The target was an archaeal thioredoxin, one of a family of small proteins that reduce disulfides through a pair of active-site cysteines. The binding site took in the region around the active-site motif, a neighbouring helix with the loop that follows it, and the end of a strand.

Target sequence: MSTIKVTDSDFQDTIQNNELVLIDFWAPWCGPCKAIAPVLEEISNEHSNVVIAKMNTDENPTISSQHGIMSIPTMMIFKNGQLVDRLVGALPKPAILQKLEAHF

The starting binder was a nanobody of 118 residues: EVQLVESGGRLVRTGGSLRLSCAASGSTVSDYNFGWFRQAPGKEREVVALIRPIGGRTWHADFVKGRFTISRDNAKNTVYLQMNSLKPEDTAVYYCAAAGGIGAEVYWGQGTQVTVSS

Predicted structure:
């Protein structure tokens, strides 16, 4: 399964309707955000038990502000609708997987 | 590396006002996002207000809307939180935070205690 798009309007449904969700906060001007995009696509295709959703913070400022996102890329992991972990910065694939696997 | 020092926290009565300051020093802090966060005993830290470097765009949490105002003085490298109409539930340690926007580590101050009495 490829990564999906999430917006301020469907964020709540996304985290509530899926058991394990990783939200990637990004923007088009963010080079490091683009660098991790293929890594997130790989993880999404390899792990059907996690939904990887990408939120463009330029178009969708509400959720990122509510969660105090001050730098991008930042990723948040939700389990059963609850925030369980946060990752800041462009991390390598093994580091992202390590955080996700703690919540499988 | 950025260093942040909060000040101005004290005991105030319900309905009172208080201004917190966050003096920032280090690298090029003028390009940083700043925020105020707070943590009450037994609760998780929560975002209060954010301010962006470009245009000074601000965001305030709903629970402080109309009562608190974040601002910055780039000449002094200082961020402020003006707190009006204070309530006992505003009692918390208030933390200043700063980040460069892209991939940057988030820097935190030591916190300043605000206590609002009946």
């Amino acid at each position: 399964m490829s990564t999906i798009k999430v917006t301020d309007s469907d964020f709540q449904d996304t985290i509530q309707n899926n058991e394990l969700v990783l939200i990637d906060f990004w923007a088009p001007w963010c080079g490091p955000c683009k660098a991790i995009a293929p890594v997130l696509e790989e993880i999404s295709n390899e792990h059907s038990n996690v939904v990887i959703a990408k939120m463009n913070t330029d178009e969708n400022p509400t959720i990122s502000s509510q969660h105090g996102i001050m730098s991008i890329p930042t990723m948040m992991i939700f389990k059963n609708g609850q925030l369980v972990d946060r990752l800041v910065g462009a991390l390598p694939k093994p580091a992202i997987l390590q955080k996700l696997e703690a919540h499988f | 590396e950025v260093q942040l020092v909060e000040s101005g926290g004290r005991l105030v009565r319900t309905g009172g006002s208080l201004r917190l300051s966050c003096a920032a020093s280090g690298s090029t802090v003028s390009d940083y996002n700043f925020g105020w966060f707070r943590q009450a005993p037994g609760k998780e830290r929560e975002v209060v207000a954010l301010i962006r470097p470009i245009g000074g765009r601000t965001w305030h949490a709903d629970f402080v809307k109309g009562r608190f105002t974040i601002s910055r003085d780039n000449a002094k490298n200082t961020v402020y939180l003006q707190m009006n109409s204070l309530k006992p539930e505003d009692t918390a340690v208030y933390y200043c935070a700063a980040a460069g926007g892209i991939g940057a580590e988030v820097y935190w101050g030591q916190g300043t205690q605000v206590t609002v009495s009946s």

No binder described here was made or tested, and all structures and binding effects were computed predictions. Residues are numbered sequentially along each chain, not by an antibody scheme.

In the starting model, the binder gathered around target Met70. Framework Phe37 and the CDR3 residues Ala97 and Ala99 lay against it, while Asn33 in CDR1 hydrogen-bonded to its backbone. Binder Phe37 and Val47 covered target Gly68, and in CDR2, Leu50 met target Ser65 and Trp59 met Ser65 and Gln66. Further along CDR3, Gly101 and Gly103 paired backbone to backbone with target Ile72, and between them Ile102 rested on target Trp29, Cys30 and Pro32. Each variant was built on the best design so far, called the template, and all mutations were in the binder.

The first variant combined Phe34 to Val in CDR1 with Ile102 to Thr in CDR3. Phe34 had only grazed target Met70, whereas Ile102 had covered target Trp29, Cys30 and Pro32. With both mutations in the binder, predicted affinity held about level, and the starting design remained the template. Thr102 reached the same residues, although the backbone hydrogen bond from binder Gly103 to target Ile72 disappeared, and Val34 stayed marginal. Threonine is branched like isoleucine, which may have let it stand in.

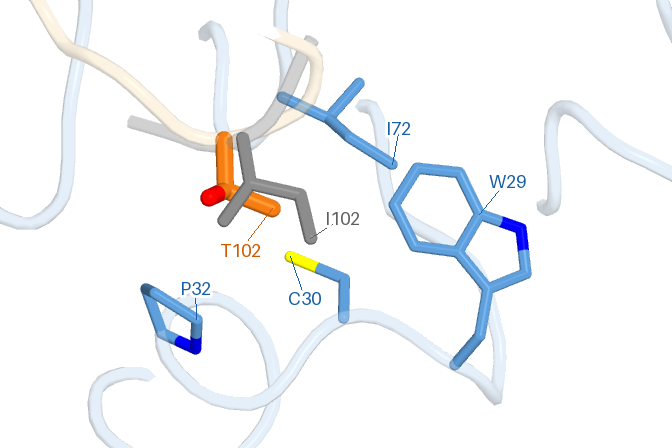
Ile102 to Thr, with the old side chain in gray, the new one in orange, and target Trp29, Cys30, Pro32 and Ile72 in blue. The close-ups each come from a single predicted structure, whose polar contacts are dashed; a bond that most other predictions lack is treated as absent in the text.

Next came Ala97 to Gln with Ala98 to Val, at the base of CDR3. Ala97 had sat against target Met70, which Ala98 only brushed. This variant was predicted to bind far more loosely than the template and was dropped. It could not be placed reliably on the target, so there were no new contacts to read. Crowding around the methionine was a plausible cause, but the two mutations could not be judged separately.

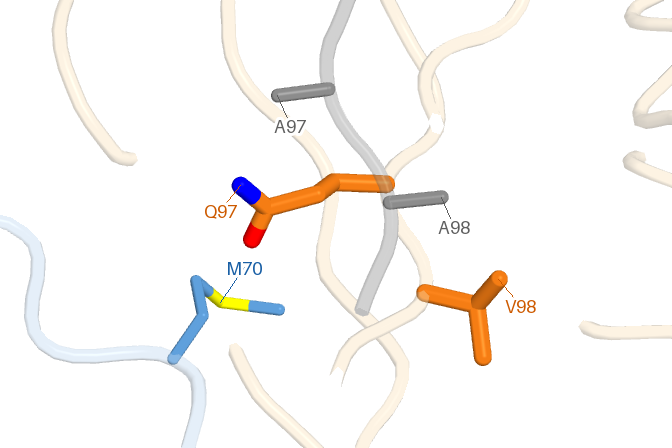
Ala97 to Gln and Ala98 to Val, beside target Met70.

Ala99 to Leu enlarged another CDR3 alanine that lay against target Met70. Of the two designs, the template was by far the better predicted binder, and it was kept. The variant had no dependable bound arrangement, and here a single mutation was responsible. The alanine methyl probably left just enough room for the target's side chain, so that even a hydrophobic replacement was too bulky.

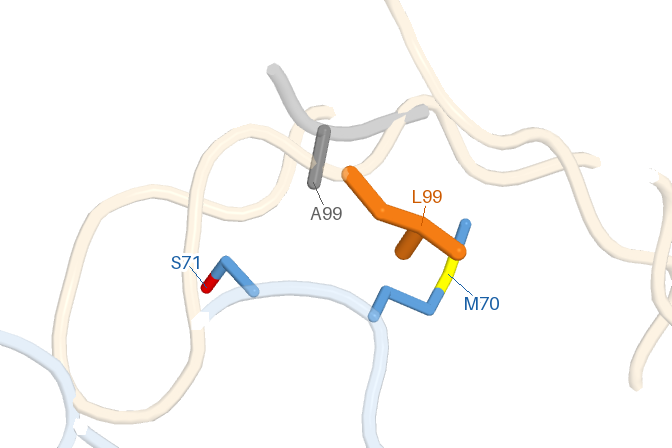
Ala99 to Leu near target Met70 and Ser71, with the variant superimposed on the template's pose.

Gly101 to Ala added a methyl group to a CDR3 residue whose contact had been a backbone hydrogen bond with target Ile72. When this mutation went into the binder, predicted affinity rose, and the variant became the template. Ala101 kept the hydrogen bond and also made contact with target Trp29. The gain likely came from setting a small nonpolar group against the indole ring. Alanine also restricts the backbone more than glycine does, which may have steadied the loop.

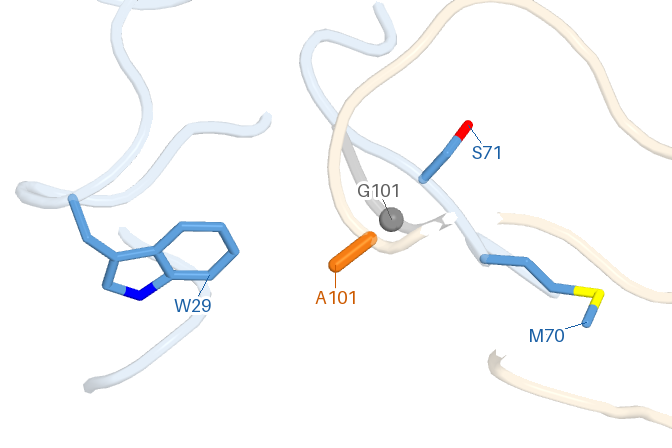
Gly101 to Ala, with target Trp29, Met70 and Ser71.

Ala104 to Pro and Val106 to Glu were introduced together in CDR3. Both old residues had made only glancing contact, Ala104 with target Val88 and Gly89, and Val106 with target Met70 and Ser71. Modelled binding was tighter than the template's, so both mutations were carried forward alongside Ala101. Pro104 settled against target Val88, while Glu106 remained at the fringe of Met70, Ser71 and Val88. Binder Leu50 lost a contact with target Met70, and the backbone of binder Gly103 lost a hydrogen bond to target Ser71. The proline ring may have supplied both packing and stiffness, but neither mutation was tried alone, so the credit belonged to the pair.

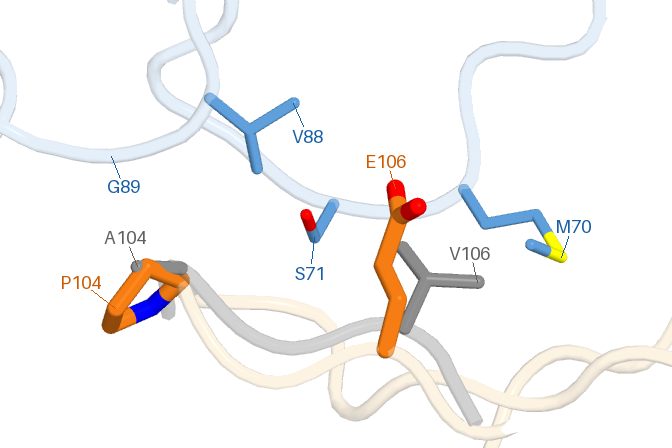
Ala104 to Pro and Val106 to Glu, with target Met70, Ser71, Val88 and Gly89.

Ile102 to Arg replaced the CDR3 side chain that rested on target Trp29, Cys30 and Pro32. Between template and variant, the prediction favored the template by a wide margin. Arg102 made only faint contact with target Pro32 and Ile72, and binder Gly103 lost its bond to Ile72. That bond had also vanished with threonine at no evident cost, so the likelier problem was that a long, charged side chain left this largely nonpolar patch uncovered.

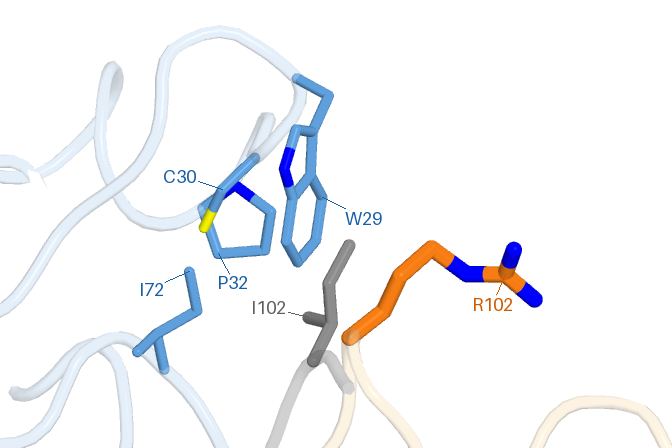
Ile102 to Arg, with target Trp29, Cys30, Pro32 and Ile72.

Ile102 to Thr then returned, paired with Ile54 to Arg in CDR2. Ile54 had no consistent partner on the target, while Ile102 occupied the patch around target Trp29. With these mutations in place, expected affinity stayed about the same, and the template was unchanged. Arg54 found no regular partner either. Thr102 kept only target Pro32, binder Gly103 lost its bond to target Ile72, and binder Pro104 lost its packing on target Val88. The contacts did not explain why these losses cost so little.

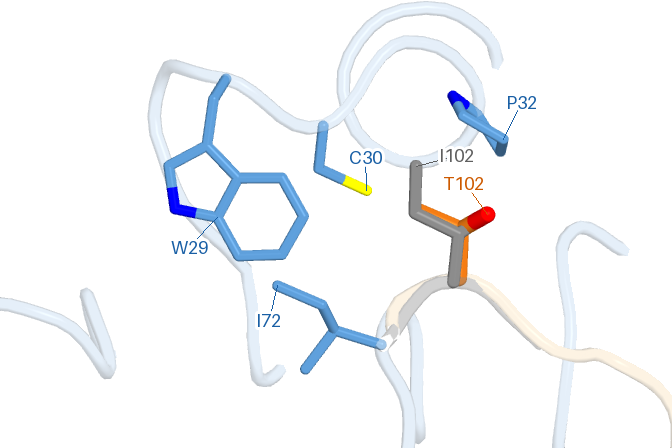
Ile102 to Thr, shown with target Trp29, Cys30, Pro32 and Ile72.

Ile54 to Arg was also made alone, at the same CDR2 position outside the steady interface. The variant was computed to bind on par with the template and was not adopted. Like the isoleucine, the arginine formed no lasting contact. It presumably faced solvent, where a charge is easily accommodated.

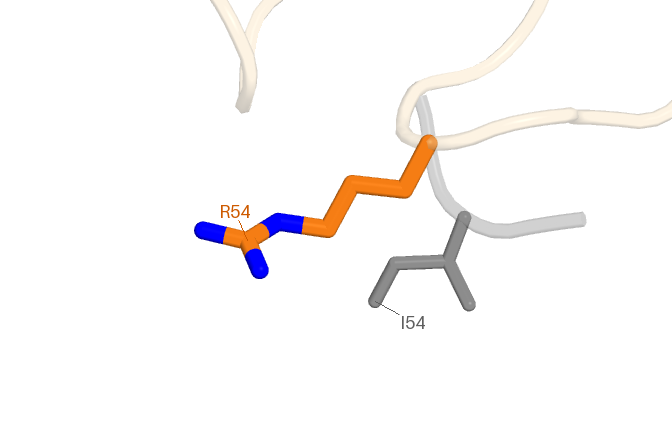
Ile54 to Arg, with the template superimposed on the variant's pose and no target residue near enough to draw.

Gly100 to Leu put a sizeable side chain on a CDR3 residue that had skimmed target Met70 and Ser71. Neither design emerged as the better predicted binder, so the template stayed. Leu100 touched the same residues just as lightly. The contrast with leucine at position 99 suggested that these neighbours pointed in different directions, one into the interface and one toward open space.

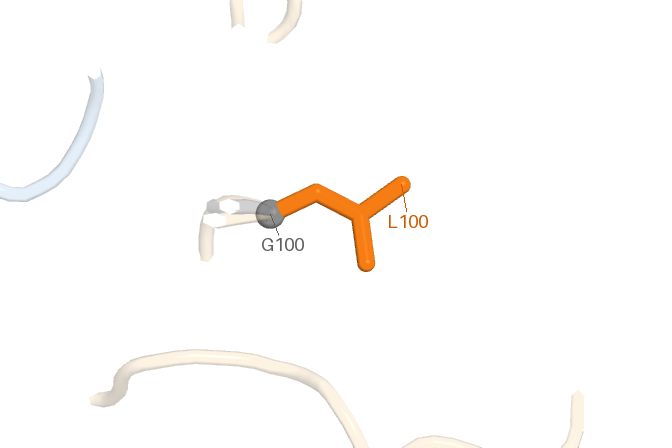
Gly100 to Leu, with no target residue close enough to be shown.

Phe34 to Val, now on its own, shortened the CDR1 residue that grazed target Met70. On making this change, modelled affinity held, and the template was retained. Val34 was equally peripheral, although the adjacent binder Asn33 gained packing against Met70. Position 34 therefore seemed to contribute little directly to the interface.

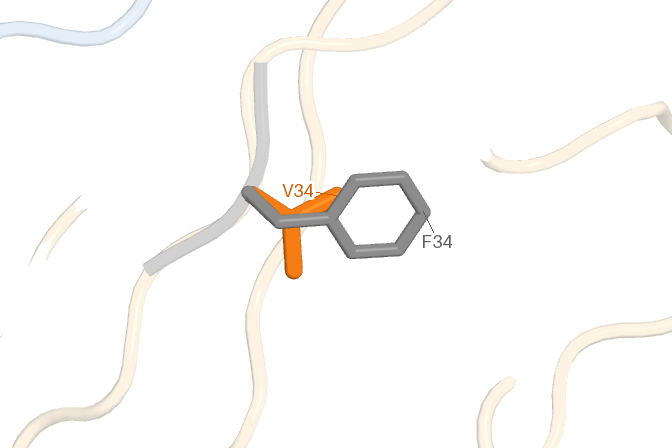
Phe34 to Val, with no target residue within drawing distance.

Ala97 to Leu and Ile102 to Lys altered two CDR3 contacts at once, the first with target Met70 and the second with target Trp29, Cys30 and Pro32. The prediction was for much looser binding than the template's, and the variant was discarded. No trustworthy pose emerged. Bulk at 97 and positive charge at 102 each echoed an earlier loss, so either or both could have been the cause.

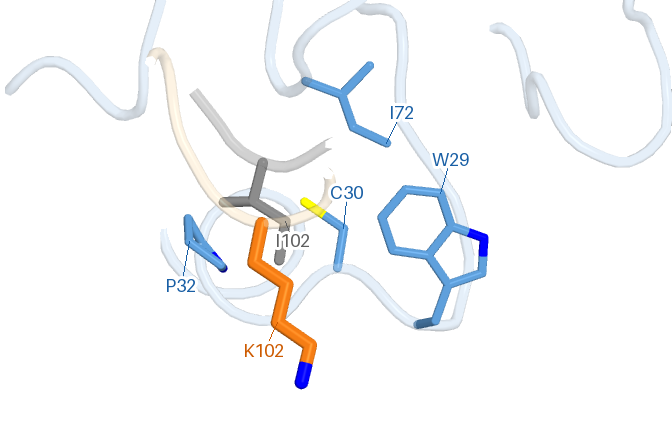
Ile102 to Lys, with target Trp29, Cys30, Pro32 and Ile72.

Asn33 to Asp exchanged an amide for a carboxylate at the CDR1 residue that hydrogen-bonded to the backbone of target Met70. Of the two, the template was the better predicted binder and remained in place. Asp33 lay against Met70 without the hydrogen bond, while binder Arg52 gained one to target Ser65. Asparagine can donate a hydrogen bond to a backbone carbonyl and charged aspartate cannot, which probably accounted for the decline despite their similar shapes.

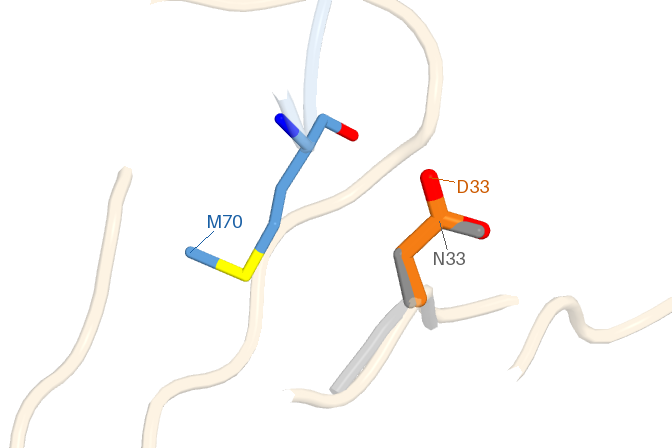
Asn33 to Asp, beside target Met70.

Phe34 to Val was next combined with Arg52 to Phe in CDR2. The old residues had lightly touched target Met70 and Ser65, respectively. When both mutations went in, predicted affinity fell, and neither was kept. Phe52 had no stable contact, Val34 stayed marginal, and binder Asn33 again gained packing on Met70. Since Phe34 to Val alone had been neutral on this template, suspicion fell on position 52. A flexible, polar arginine may have suited the surface near Ser65 better than an aromatic ring.

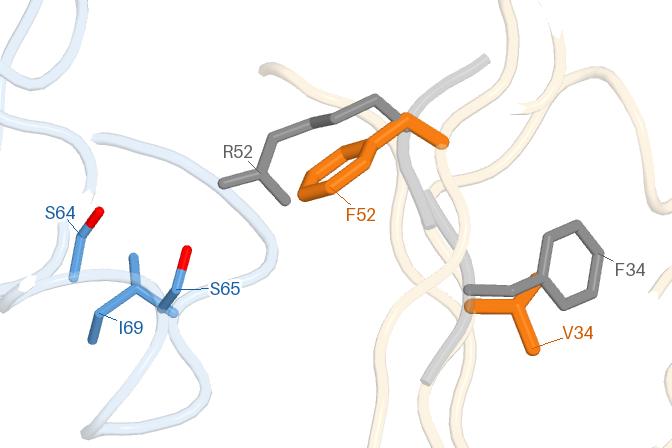
Arg52 to Phe and Phe34 to Val, with target Ser64, Ser65 and Ile69.

Pro53 to Val with Ile54 to Arg changed adjacent CDR2 residues, neither of which had been in regular contact with the target. Binding was expected to be about equal to the template's, so the pair was not carried forward. Val53 remained out of contact, but Arg54 now reached target Trp29, and binder Arg52 hydrogen-bonded to target Ser65 and the backbone of Ile69. Removing the proline may have allowed these contacts at the price of a more mobile loop, though the contacts alone did not explain the tie.

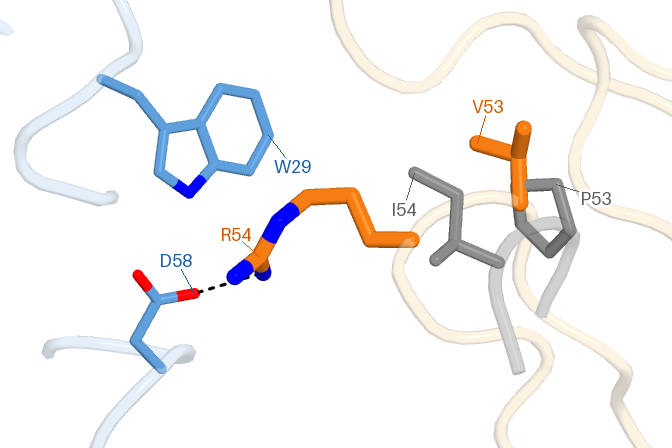
Pro53 to Val and Ile54 to Arg, with target Trp29 and Asp58.

Ile102 to Met placed an unbranched nonpolar side chain where the CDR3 isoleucine had met target Trp29, Cys30 and Pro32. Neither design had a clear edge in predicted binding, and the template stood. Met102 covered the same patch, although binder Gly103 lost its bond to target Ile72 and binder Pro104 its packing on target Val88. Like threonine, methionine apparently served as an adequate uncharged substitute.

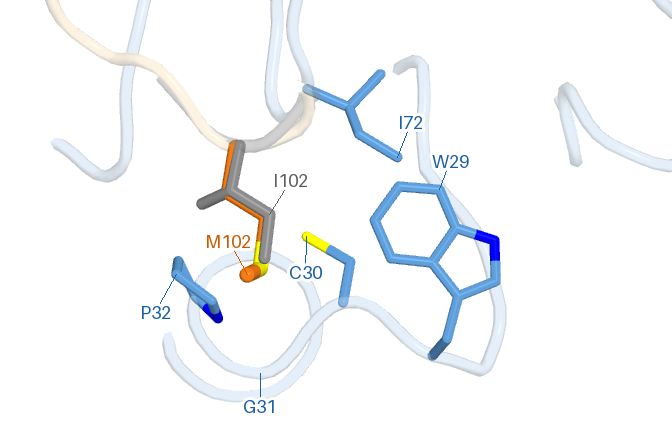
Ile102 to Met, with target Trp29, Cys30, Gly31, Pro32 and Ile72.

Ile54 to Arg and Gly100 to Leu were combined, the former at a CDR2 position without a steady partner and the latter at the edge of target Met70 and Ser71. With both in the binder, computed affinity was about unchanged, and the template was kept. Arg54 stayed free, Leu100 stayed peripheral, and binder Asn33 gained packing on Met70. Probably neither side chain engaged the target enough to matter, together or apart.

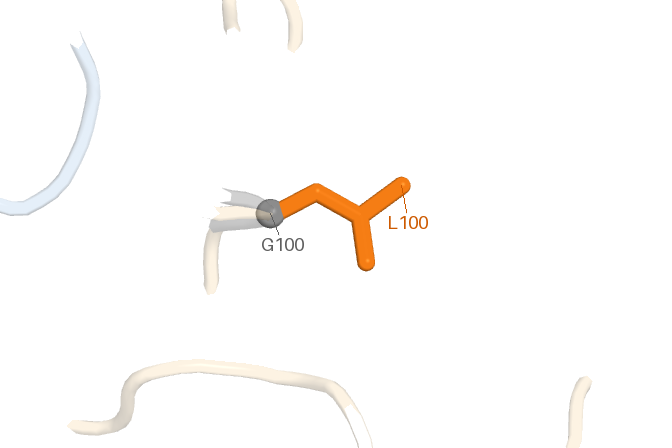
Gly100 to Leu in the variant also carrying Ile54 to Arg, with no target residue near enough to draw.

The best design overall carried Gly101 to Ala, Ala104 to Pro and Val106 to Glu. It was predicted to bind far better than the starting nanobody, and its interface was modelled with confidence.

Final sequence: EVQLVESGGRLVRTGGSLRLSCAASGSTVSDYNFGWFRQAPGKEREVVALIRPIGGRTWHADFVKGRFTISRDNAKNTVYLQMNSLKPEDTAVYYCAAAGAIGPEEYWGQGTQVTVSS

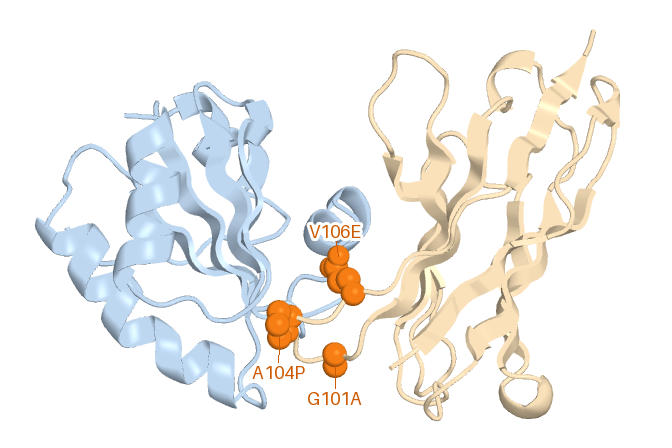
The whole final complex, with the target in pale blue, the binder in pale orange and the side chains that differ from the start as orange spheres.

Taken together, the predictions favored a binder that left room for target Met70, with small alanines at 97 and 99 and an asparagine at 33 to bond to the target backbone. Near target Trp29, they favored alanine over glycine at binder position 101, with its backbone paired to target Ile72. At 102 they favored an uncharged side chain, isoleucine being roughly matched by methionine and, in paired mutations, threonine. Binder Pro104, against target Val88, and Glu106 were favored as a pair. Binder Phe37, Val47, Leu50 and Trp59 supplied nonpolar and aromatic packing along the target stretch from Ser65 to Met70, but were never varied.

The predictions argued against bulk at binder position 99, arginine at 102 and aspartate at 33. Less directly, they also argued against enlarging 97 or 98, lysine at 102 and phenylalanine in place of Arg52. The mutations tried at 34, 53, 54 and 100 were tolerated but brought no predicted gain.